# A helical minibinder against an acylneuraminate cytidylyltransferase family protein

A lysine set among aromatic and aliphatic side chains was the most distinctive residue of the site on this target, an acylneuraminate cytidylyltransferase family protein. All structures were computer models, and effects on binding were estimated from them rather than measured.

Target sequence: MIIKALIPVRSGSERVKNKNIKPFAGSSLLEIKIKQLKRINEIDSIVVNSNCDEMLAMAKNLGVETIKRDEYFALSLTPNEEIYANYAKNIDCDVVLFADVTNPLLGDESIKKALQTYKDLDSKYDSLVSVNAVRLFMWQNGIPLNYDESKKPRSQDLPEIFALNYAVHIFPHEILKSGRIVGQKPFLFELSKFEALDIDEPLDFEIAEFLYKKYCLARGGVSNKLLFIIFFKTNTTLQTRGAA

Starting binder, 64 residues: MSSEEERKERRRAERFFGSMFGAMGEYAREHGDKMSPEEREEYEQMRDDFEELEDRLERRFEKR

This is the structural model for those sequences.
């Protein structure tokens, strides 16, 4: 079984200017993800797909494959199905590990566990996608969506709802060829909110960089069971301000 | 960055830290009497780190 990691990056239409190559903890988001995936022996090869020559040059210098993406597939309005099918045309493998660079707090052990879980999947599942739990009192069209207001539970007792976080997806090449990165019957691989933290806006970049330097980069600094437990328990419905 | 964007960024920061300190406070209420000295030191270091981050961001917002 040949597993190829795909790192899609593009320039343009970014809320954080040059996000993928901007200095981050003495490195870059792109470099961090490439080096992370190179440490994972279960991955047979790595490819960076981009419209940006600078990002491709960085990837080449780090010793991984590169694919130049036609500008059409870097446009915000281009349907994802067409973009994903285009990725598939240039990849020869049995299984794709699709990973964004914007989850720099994702740990090596979580990726290894995701790969092992994929290999051991029950036949009723066709893919693996990373998710995080959502514990929010949700409303739709003026009506509570996930709870009964007359019997309002604590937020931690809400029914399980999961959000895709795109930190890692593992699936057969044929799913990518069909224009998808989520199968018909995905296994939901849960990550903590710490590992799932996604960089989209400038504030995210600042928070992620600080946390990366404190808890991911420092080799003797953080074996933080507490950190993972706390982030696993957090949700946006905890409105407490006084803990500072 | 516009004034509206600054206000949105500040509100997002407030929600993030509110959630984090809330979770840390809940953990301390549930386990504080049972923490070993080593666990307490680790907990306090984690709190200090997040307080440091919050202070840095507050100073940035004040200078904008």
């Amino acid at each position: 079984m040949i597993i190829k990691a795909l790192i899609p990056v593009r320039s343009g239409s970014e809320r954080v200017k040059n996000k993928n190559i901007k200095p981050f903890a003495g490195s870059s988001l792109l470099e961090i993800k490439i080096k992370q995936l190179k440490r994972i022996n279960e991955i047979d090869s790595i490819v960076v797909n981009s419209n940006c020559d600078e990002m491709l040059a960085m990837a080449k210098n780090l010793g991984v494959e590169t694919i130049k993406r036609d500008e059409y597939f870097a446009l915000s309005l281009t349907p994802n199905e067409e973009i994903y099918a285009n990725y598939a045309k240039n990849i020869d493998c049995d299984v794709v590990l699709f990973a964004d660079v914007t989850n720099p707090l994702l740990g090596d052990e979580s990726i290894k566990k995701a790969l092992q879980t994929y290999k051991d999947l029950d036949s009723k599942y066709d893919s693996l996608v990373s998710v995080n739990a959502v514990r929010l009192f949700m409303w739709q069209n003026g009506i509570p969506l996930n709870y009964d207001e007359s019997k309002k539970p604590r937020s931690q007792d809400l029914p399980e709802i999961f959000a895709l976080n795109y930190a890692v997806h593992i699936f057969p090449h044929e799913i990518l060829k069909s224009g998808r990165i989520v199968g018909q019957k995905p296994f939901l691989f849960e990550l903590s909110k710490f590992e799932a933290l996604d960089i989209d806006e400038p504030l995210d970049f600042e928070i992620a960089e600080f946390l990366y330097k404190k808890y991911c980069l420092a080799r003797g600094g953080v074996s933080n069971k507490l950190l993972f437990i706390i982030f696993f328990k957090t949700n946006t419905t905890l409105q407490t301000r006084g803990a500072a | 960055m516009s004034s509206e964007e600054e206000r949105k960024e500040r509100r997002r920061a407030e929600r993030f830290f509110g959630s984090m300190f809330g979770a840390m406070g809940e953990y301390a209420r549930e386990h504080g009497d049972k923490m070993s000295p080593e666990e307490r030191e680790e907990y306090e270091q984690m709190r200090d780190d997040f307080e440091e981050l919050e202070d840095r961001l507050e100073r940035r917002f004040e200078k904008r």

That lysine, Lys214, formed salt bridges with Asp49 and Glu52 on the binder's second helix. Along the same helix, Met46, Phe50, Leu53 and Leu57 covered a hydrophobic strip that included target Leu203, Ile207, Phe210, Leu211, Leu226, Ile230 and Phe231. The binder's first helix lay alongside, contributing Phe16, Met20, Ala23, Met24 and Tyr27. Each design was compared with the parent sequence, meaning the best one up to that point.

## Phenylalanine 16 to tyrosine

Changing phenylalanine 16 to tyrosine was predicted to destabilize the complex. Phenylalanine had rested on target Ile207, while tyrosine also reached Leu197 and Leu211. The cost of placing a hydroxyl among nonpolar side chains may have outweighed the wider contact.

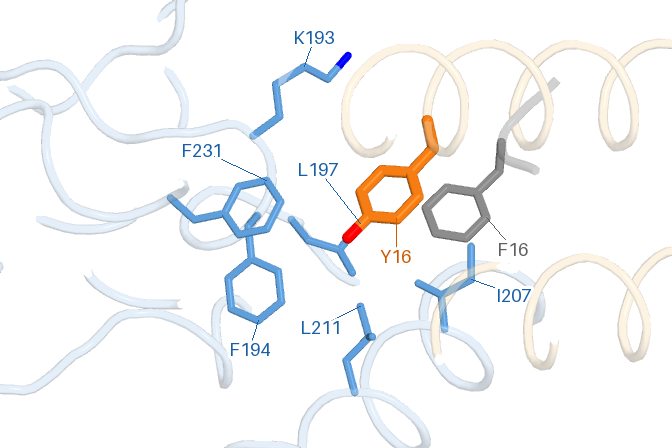
Phenylalanine 16 (gray) to tyrosine (orange), with target residues in blue, including Leu197, Ile207 and Leu211. Dashes in these pictures mark polar contacts in a single prediction; the text follows the consensus of the predictions, so the two can differ.

## Arginine 60 to proline

Computed binding went down with arginine 60 to proline. Arginine had lain against target Glu206 in a salt bridge, whereas proline made no lasting contact, and binder Glu9 moved near the like charge of target Glu201. Lost packing and proline's tendency to disrupt helices were both plausible causes.

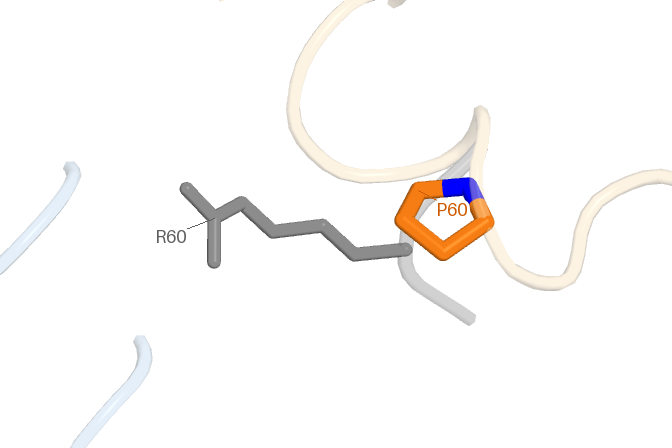
Arginine 60 to proline, with the old binder overlaid on the new pose and no target residue near enough to draw.

## Phenylalanine 21 to isoleucine

Phenylalanine 21 to isoleucine was predicted to be highly damaging. Neither residue consistently touched the target, although binder Phe50 lost its contact with target Tyr215. The contacts did not explain so large an effect.

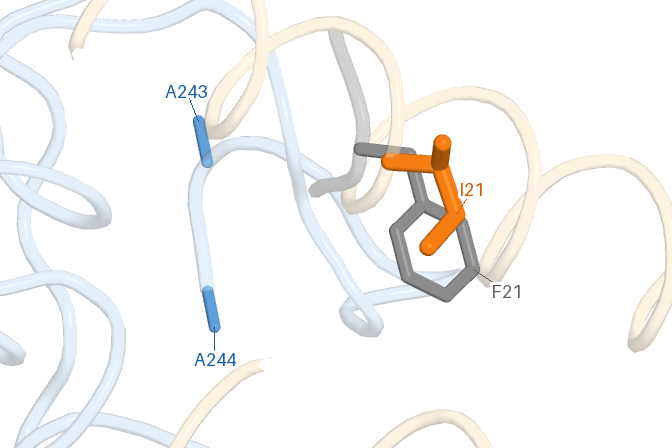
Phenylalanine 21 to isoleucine, with target Ala243 and Ala244.

## Glutamate 42 to methionine

The design carrying glutamate 42 to methionine was expected to be a weaker binder. Both side chains leaned on target Leu226, so the extra hydrophobicity bought no new partner. This position at the edge of the site may have suited a polar residue better.

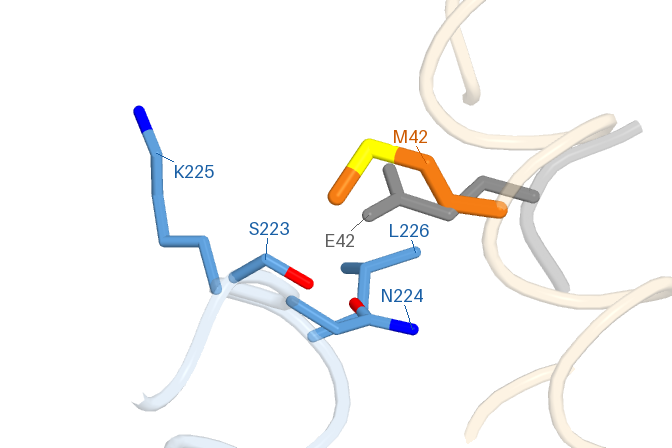
Glutamate 42 to methionine, with target Ser223, Asn224, Lys225 and Leu226.

## Glutamate 26 to tryptophan and aspartate 49 to leucine

Together, glutamate 26 to tryptophan and aspartate 49 to leucine were predicted to destabilize the complex severely. Glu26 had only grazed target Gln156, while Asp49 had paired with target Lys214 and hydrogen-bonded to Tyr215. Leucine could form neither bond, but the binder could not be placed reliably, and neither mutation could be blamed alone.

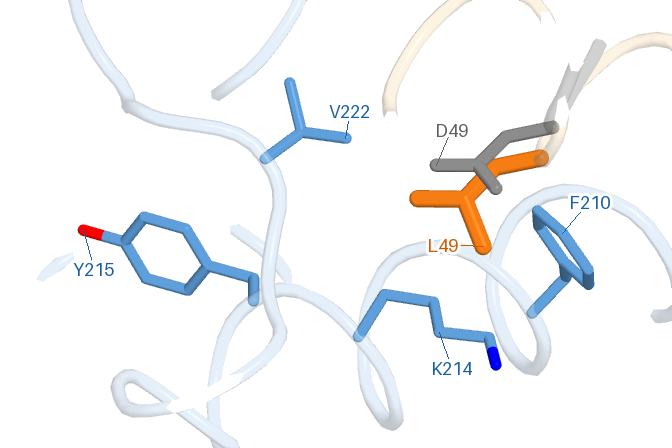
Aspartate 49 to leucine, with target Phe210, Lys214, Tyr215 and Val222.

## Alanine 23 to tryptophan

With alanine 23 to tryptophan, computed binding went down sharply. Alanine had sat against target Thr234; tryptophan met Ile230 and Phe231 instead, and binder Asp49 lost its packing against target Tyr215. The bulky ring probably disturbed the fit where the first helix ran close to the target.

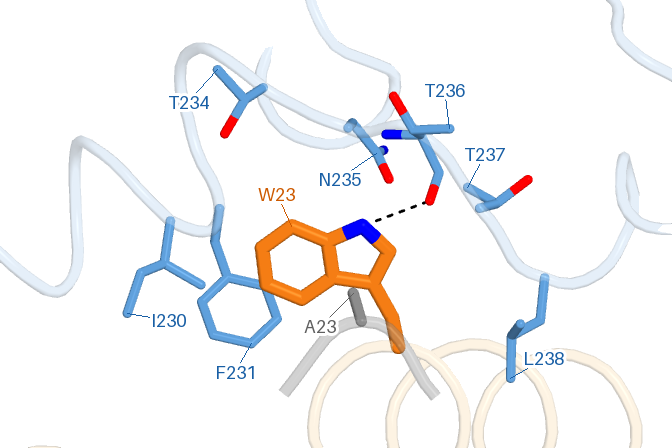
Alanine 23 to tryptophan, with target residues including Ile230, Phe231 and Thr234.

## Methionine 46 to isoleucine and arginine 56 to valine

Methionine 46 to isoleucine combined with arginine 56 to valine was predicted to stabilize the complex, and this design replaced the starting binder as the parent sequence. Position 46 kept target Leu226 and exchanged Ile230 for Leu227, while position 56 lost its steady contact with target Phe210.

Elsewhere, binder Arg12 settled against target Glu201 and binder Glu39 against target Leu226. Binder Glu9 lost a hydrogen bond to the backbone of target Leu203, and binder Phe50 parted from target Tyr215. Branched isoleucine may have fitted the neighbouring leucines well, but the mutations' separate contributions remained unknown.

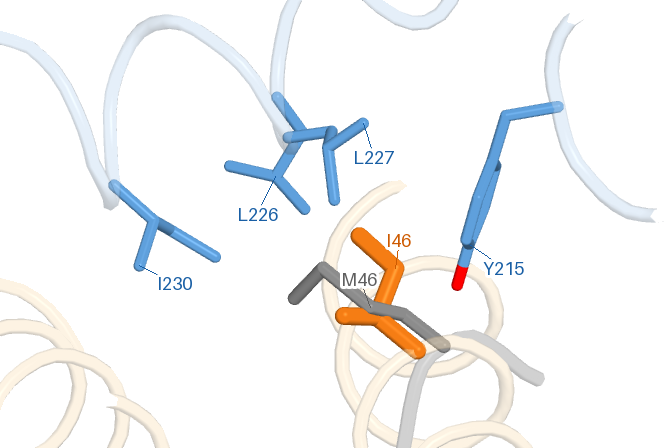
Methionine 46 to isoleucine, with target Tyr215, Leu226, Leu227 and Ile230.

## Phenylalanine 21 to leucine

Phenylalanine 21 to leucine was expected to give a much weaker binder. The position still had no regular target partner; binder Phe50 regained target Tyr215, and binder Arg12 no longer lay against target Glu201. Since both aliphatic replacements fared badly, the ring may have supported the binder's own fold.

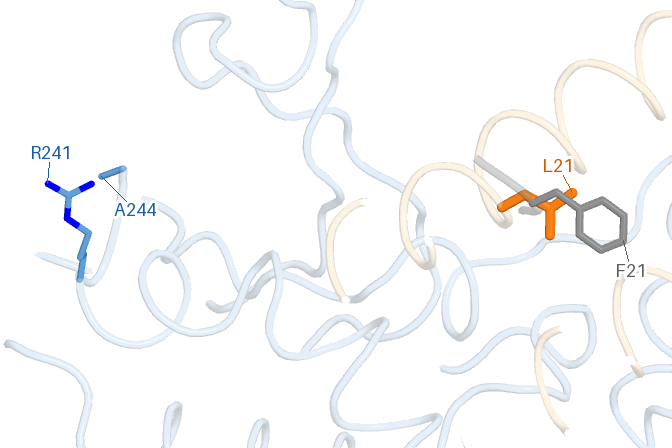
Phenylalanine 21 to leucine, with target Arg241 and Ala244.

## Isoleucine 46 to valine

Shortening isoleucine 46 to valine was predicted to be damaging. Valine kept target Leu226 but no longer reached Leu227. The binder shifted, taking its Ala23 and Met24 off target Phe231 and its Glu39 off target Leu226. Isoleucine's extra carbon appeared to help seat both helices.

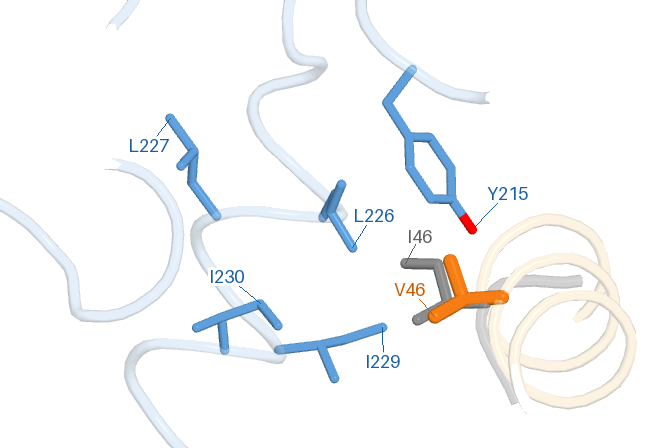
Isoleucine 46 to valine, with target residues including Leu226, Leu227 and Ile230.

## Glutamate 42 to glutamine

Glutamate 42 to glutamine was predicted to be tolerated, with essentially no change, and was not carried forward. Glutamine only brushed target Leu226, where glutamate had rested. Neither that contact nor the negative charge seemed essential.

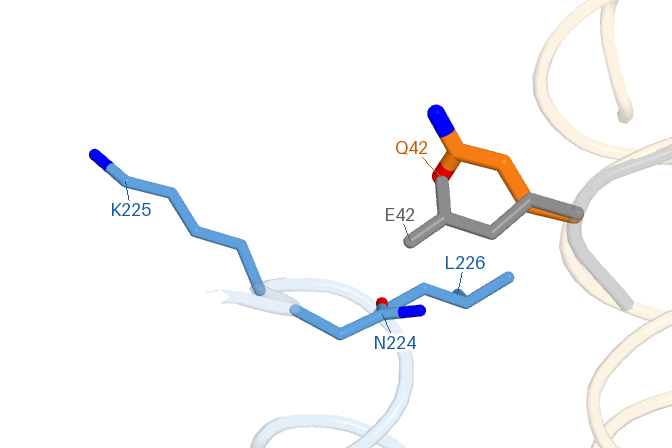
Glutamate 42 to glutamine, with target Asn224, Lys225 and Leu226.

## Glutamate 52 to arginine

Computed binding fell steeply with glutamate 52 to arginine. Glutamate had lain against target Phe210 and formed a salt bridge with Lys214; arginine did neither. The binder moved, its Leu57 and Arg60 losing their packing against target Glu206 while its first helix found new backbone hydrogen bonds. Replacing attraction to the lysine with repulsion was the likely cause.

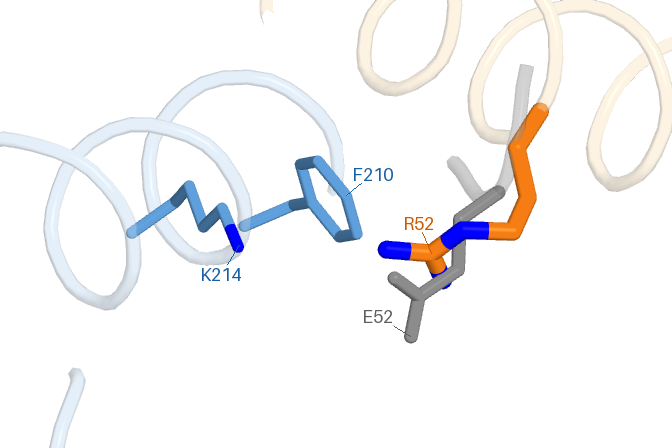
Glutamate 52 to arginine, with target Phe210 and Lys214.

## Phenylalanine 50 to leucine

Mutating phenylalanine 50 to leucine was predicted to destabilize the complex. The ring had spanned target Leu211 and Phe231, but leucine held no steady contact. In the altered pose, binder Ala23 and Met24 also left Phe231. Leucine was probably too small for this space, and gains elsewhere, including a salt bridge from binder Arg12 to target Glu201, did not compensate.

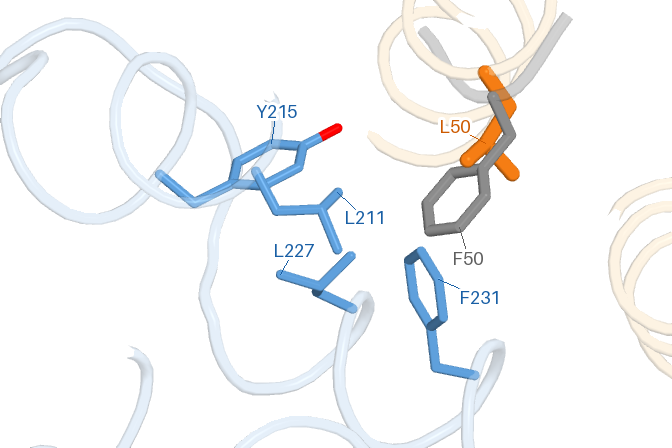
Phenylalanine 50 to leucine, with target Leu211, Tyr215, Leu227 and Phe231.

## Glycine 22 to valine and aspartate 49 to isoleucine

A design with glycine 22 to valine and aspartate 49 to isoleucine was expected to be a weaker binder. Position 22 had no consistent target contact before or after. Ile49 still touched target Lys214 and Tyr215, but without aspartate's salt bridge and hydrogen bond. That loss was a plausible cause, although an effect of Val22 could not be excluded.

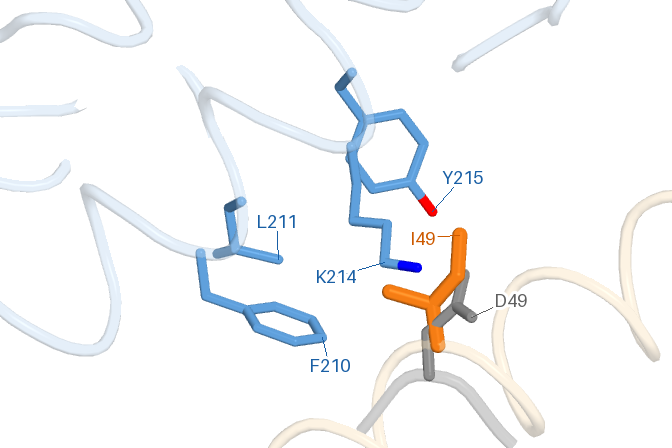
Aspartate 49 to isoleucine, with target Phe210, Leu211, Lys214 and Tyr215.

## Arginine 29 to tyrosine

Arginine 29 to tyrosine left computed binding about level, and the parent sequence was kept. Neither side chain engaged the target steadily, which probably explained the tolerance for such different chemistry.

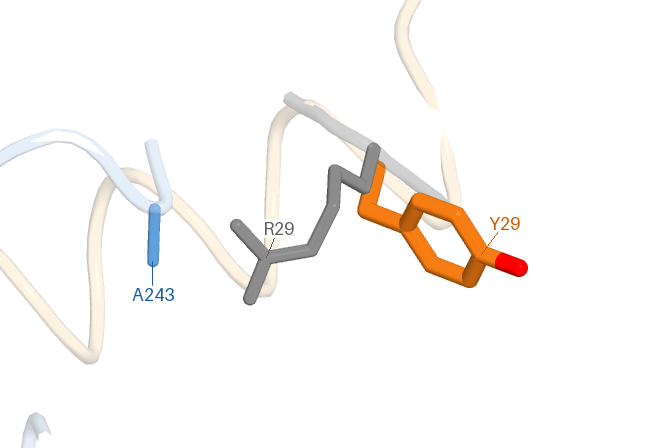
Arginine 29 to tyrosine, with target Ala243.

## Isoleucine 46 to arginine

Isoleucine 46 to arginine was predicted to be severely damaging. Isoleucine had nestled against target Leu226 and Leu227, while the arginine design yielded no dependable bound arrangement. A long, charged side chain was presumably a poor match for this nonpolar patch.

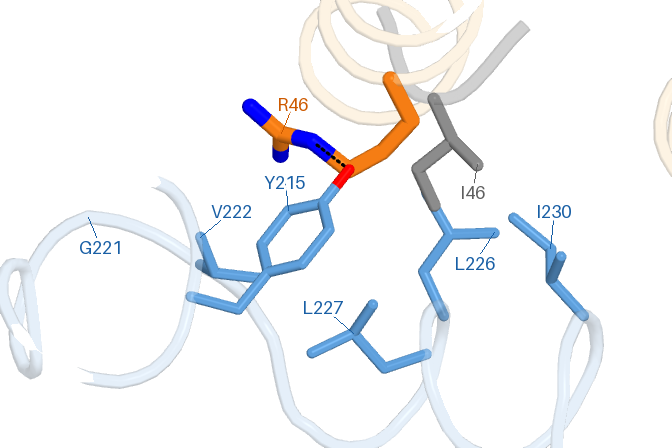
Isoleucine 46 to arginine, with target residues including Tyr215, Leu226 and Leu227.

## Arginine 60 to tryptophan

Arginine 60 to tryptophan was predicted to be advantageous and was carried forward. Tryptophan gave up the salt bridge to target Glu206 but still lay against it, hydrogen-bonded to it, and also covered Pro202 and Leu203. The indole seemed to suit this mixed surface, offering a broad nonpolar face and an NH donor.

Binder Arg12 traded packing for a salt bridge with target Glu201. Binder Glu9 regained its hydrogen bond to the backbone of target Leu203, though it came near the like charge of Glu201, and binder Ala23 and Met24 left target Phe231.

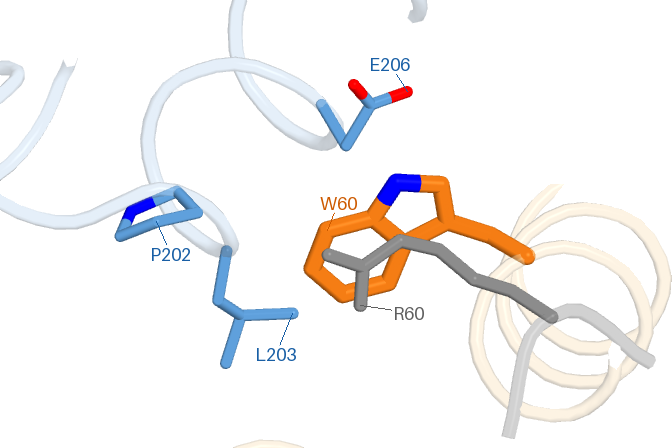
Arginine 60 to tryptophan, with target Pro202, Leu203 and Glu206.

## The resulting design

The best design combined methionine 46 to isoleucine, arginine 56 to valine and arginine 60 to tryptophan. It was expected to be a far stronger binder than the starting sequence, and its interface was modelled with confidence.

Final sequence: MSSEEERKERRRAERFFGSMFGAMGEYAREHGDKMSPEEREEYEQIRDDFEELEDVLERWFEKR

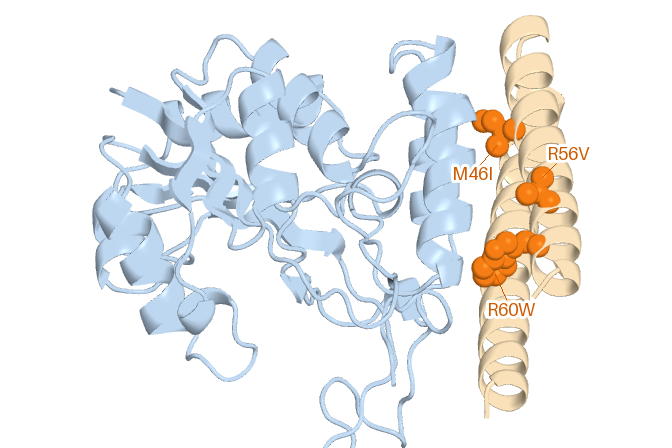
The whole final complex, with the target pale blue, the binder pale orange and the side chains that differ from the start as orange spheres.

## What the target wanted from a binder

The predictions favored closely fitted hydrophobic side chains on the binder's second helix: isoleucine at 46 against target Leu226, Leu227 and Ile230; phenylalanine at 50 between target Leu211 and Phe231; and tryptophan at 60 over target Pro202, Leu203 and Glu206. They also favored acidic residues facing target Lys214, clearly at binder position 52 and less certainly at 49, which was never mutated alone. Binder Val56 touched target Phe210 in the final model, but its own value was not isolated.

On the first helix, the predictions favored phenylalanine at 16, a small residue at 23, and phenylalanine at 21 despite its lack of steady target contact. Binder Met20, Met24, Tyr27, Leu53 and Leu57 extended the nonpolar face, and Arg12 and Glu30 supplied flanking salt bridges, though none of these was varied.

The changes to avoid were positive charge at binder positions 46 or 52, smaller side chains at 46 or 50, a bulky ring at 23, aliphatic replacements at 21, tyrosine at 16, methionine at 42 and proline at 60. Tyrosine at 29 and glutamine at 42 were predicted to make little difference.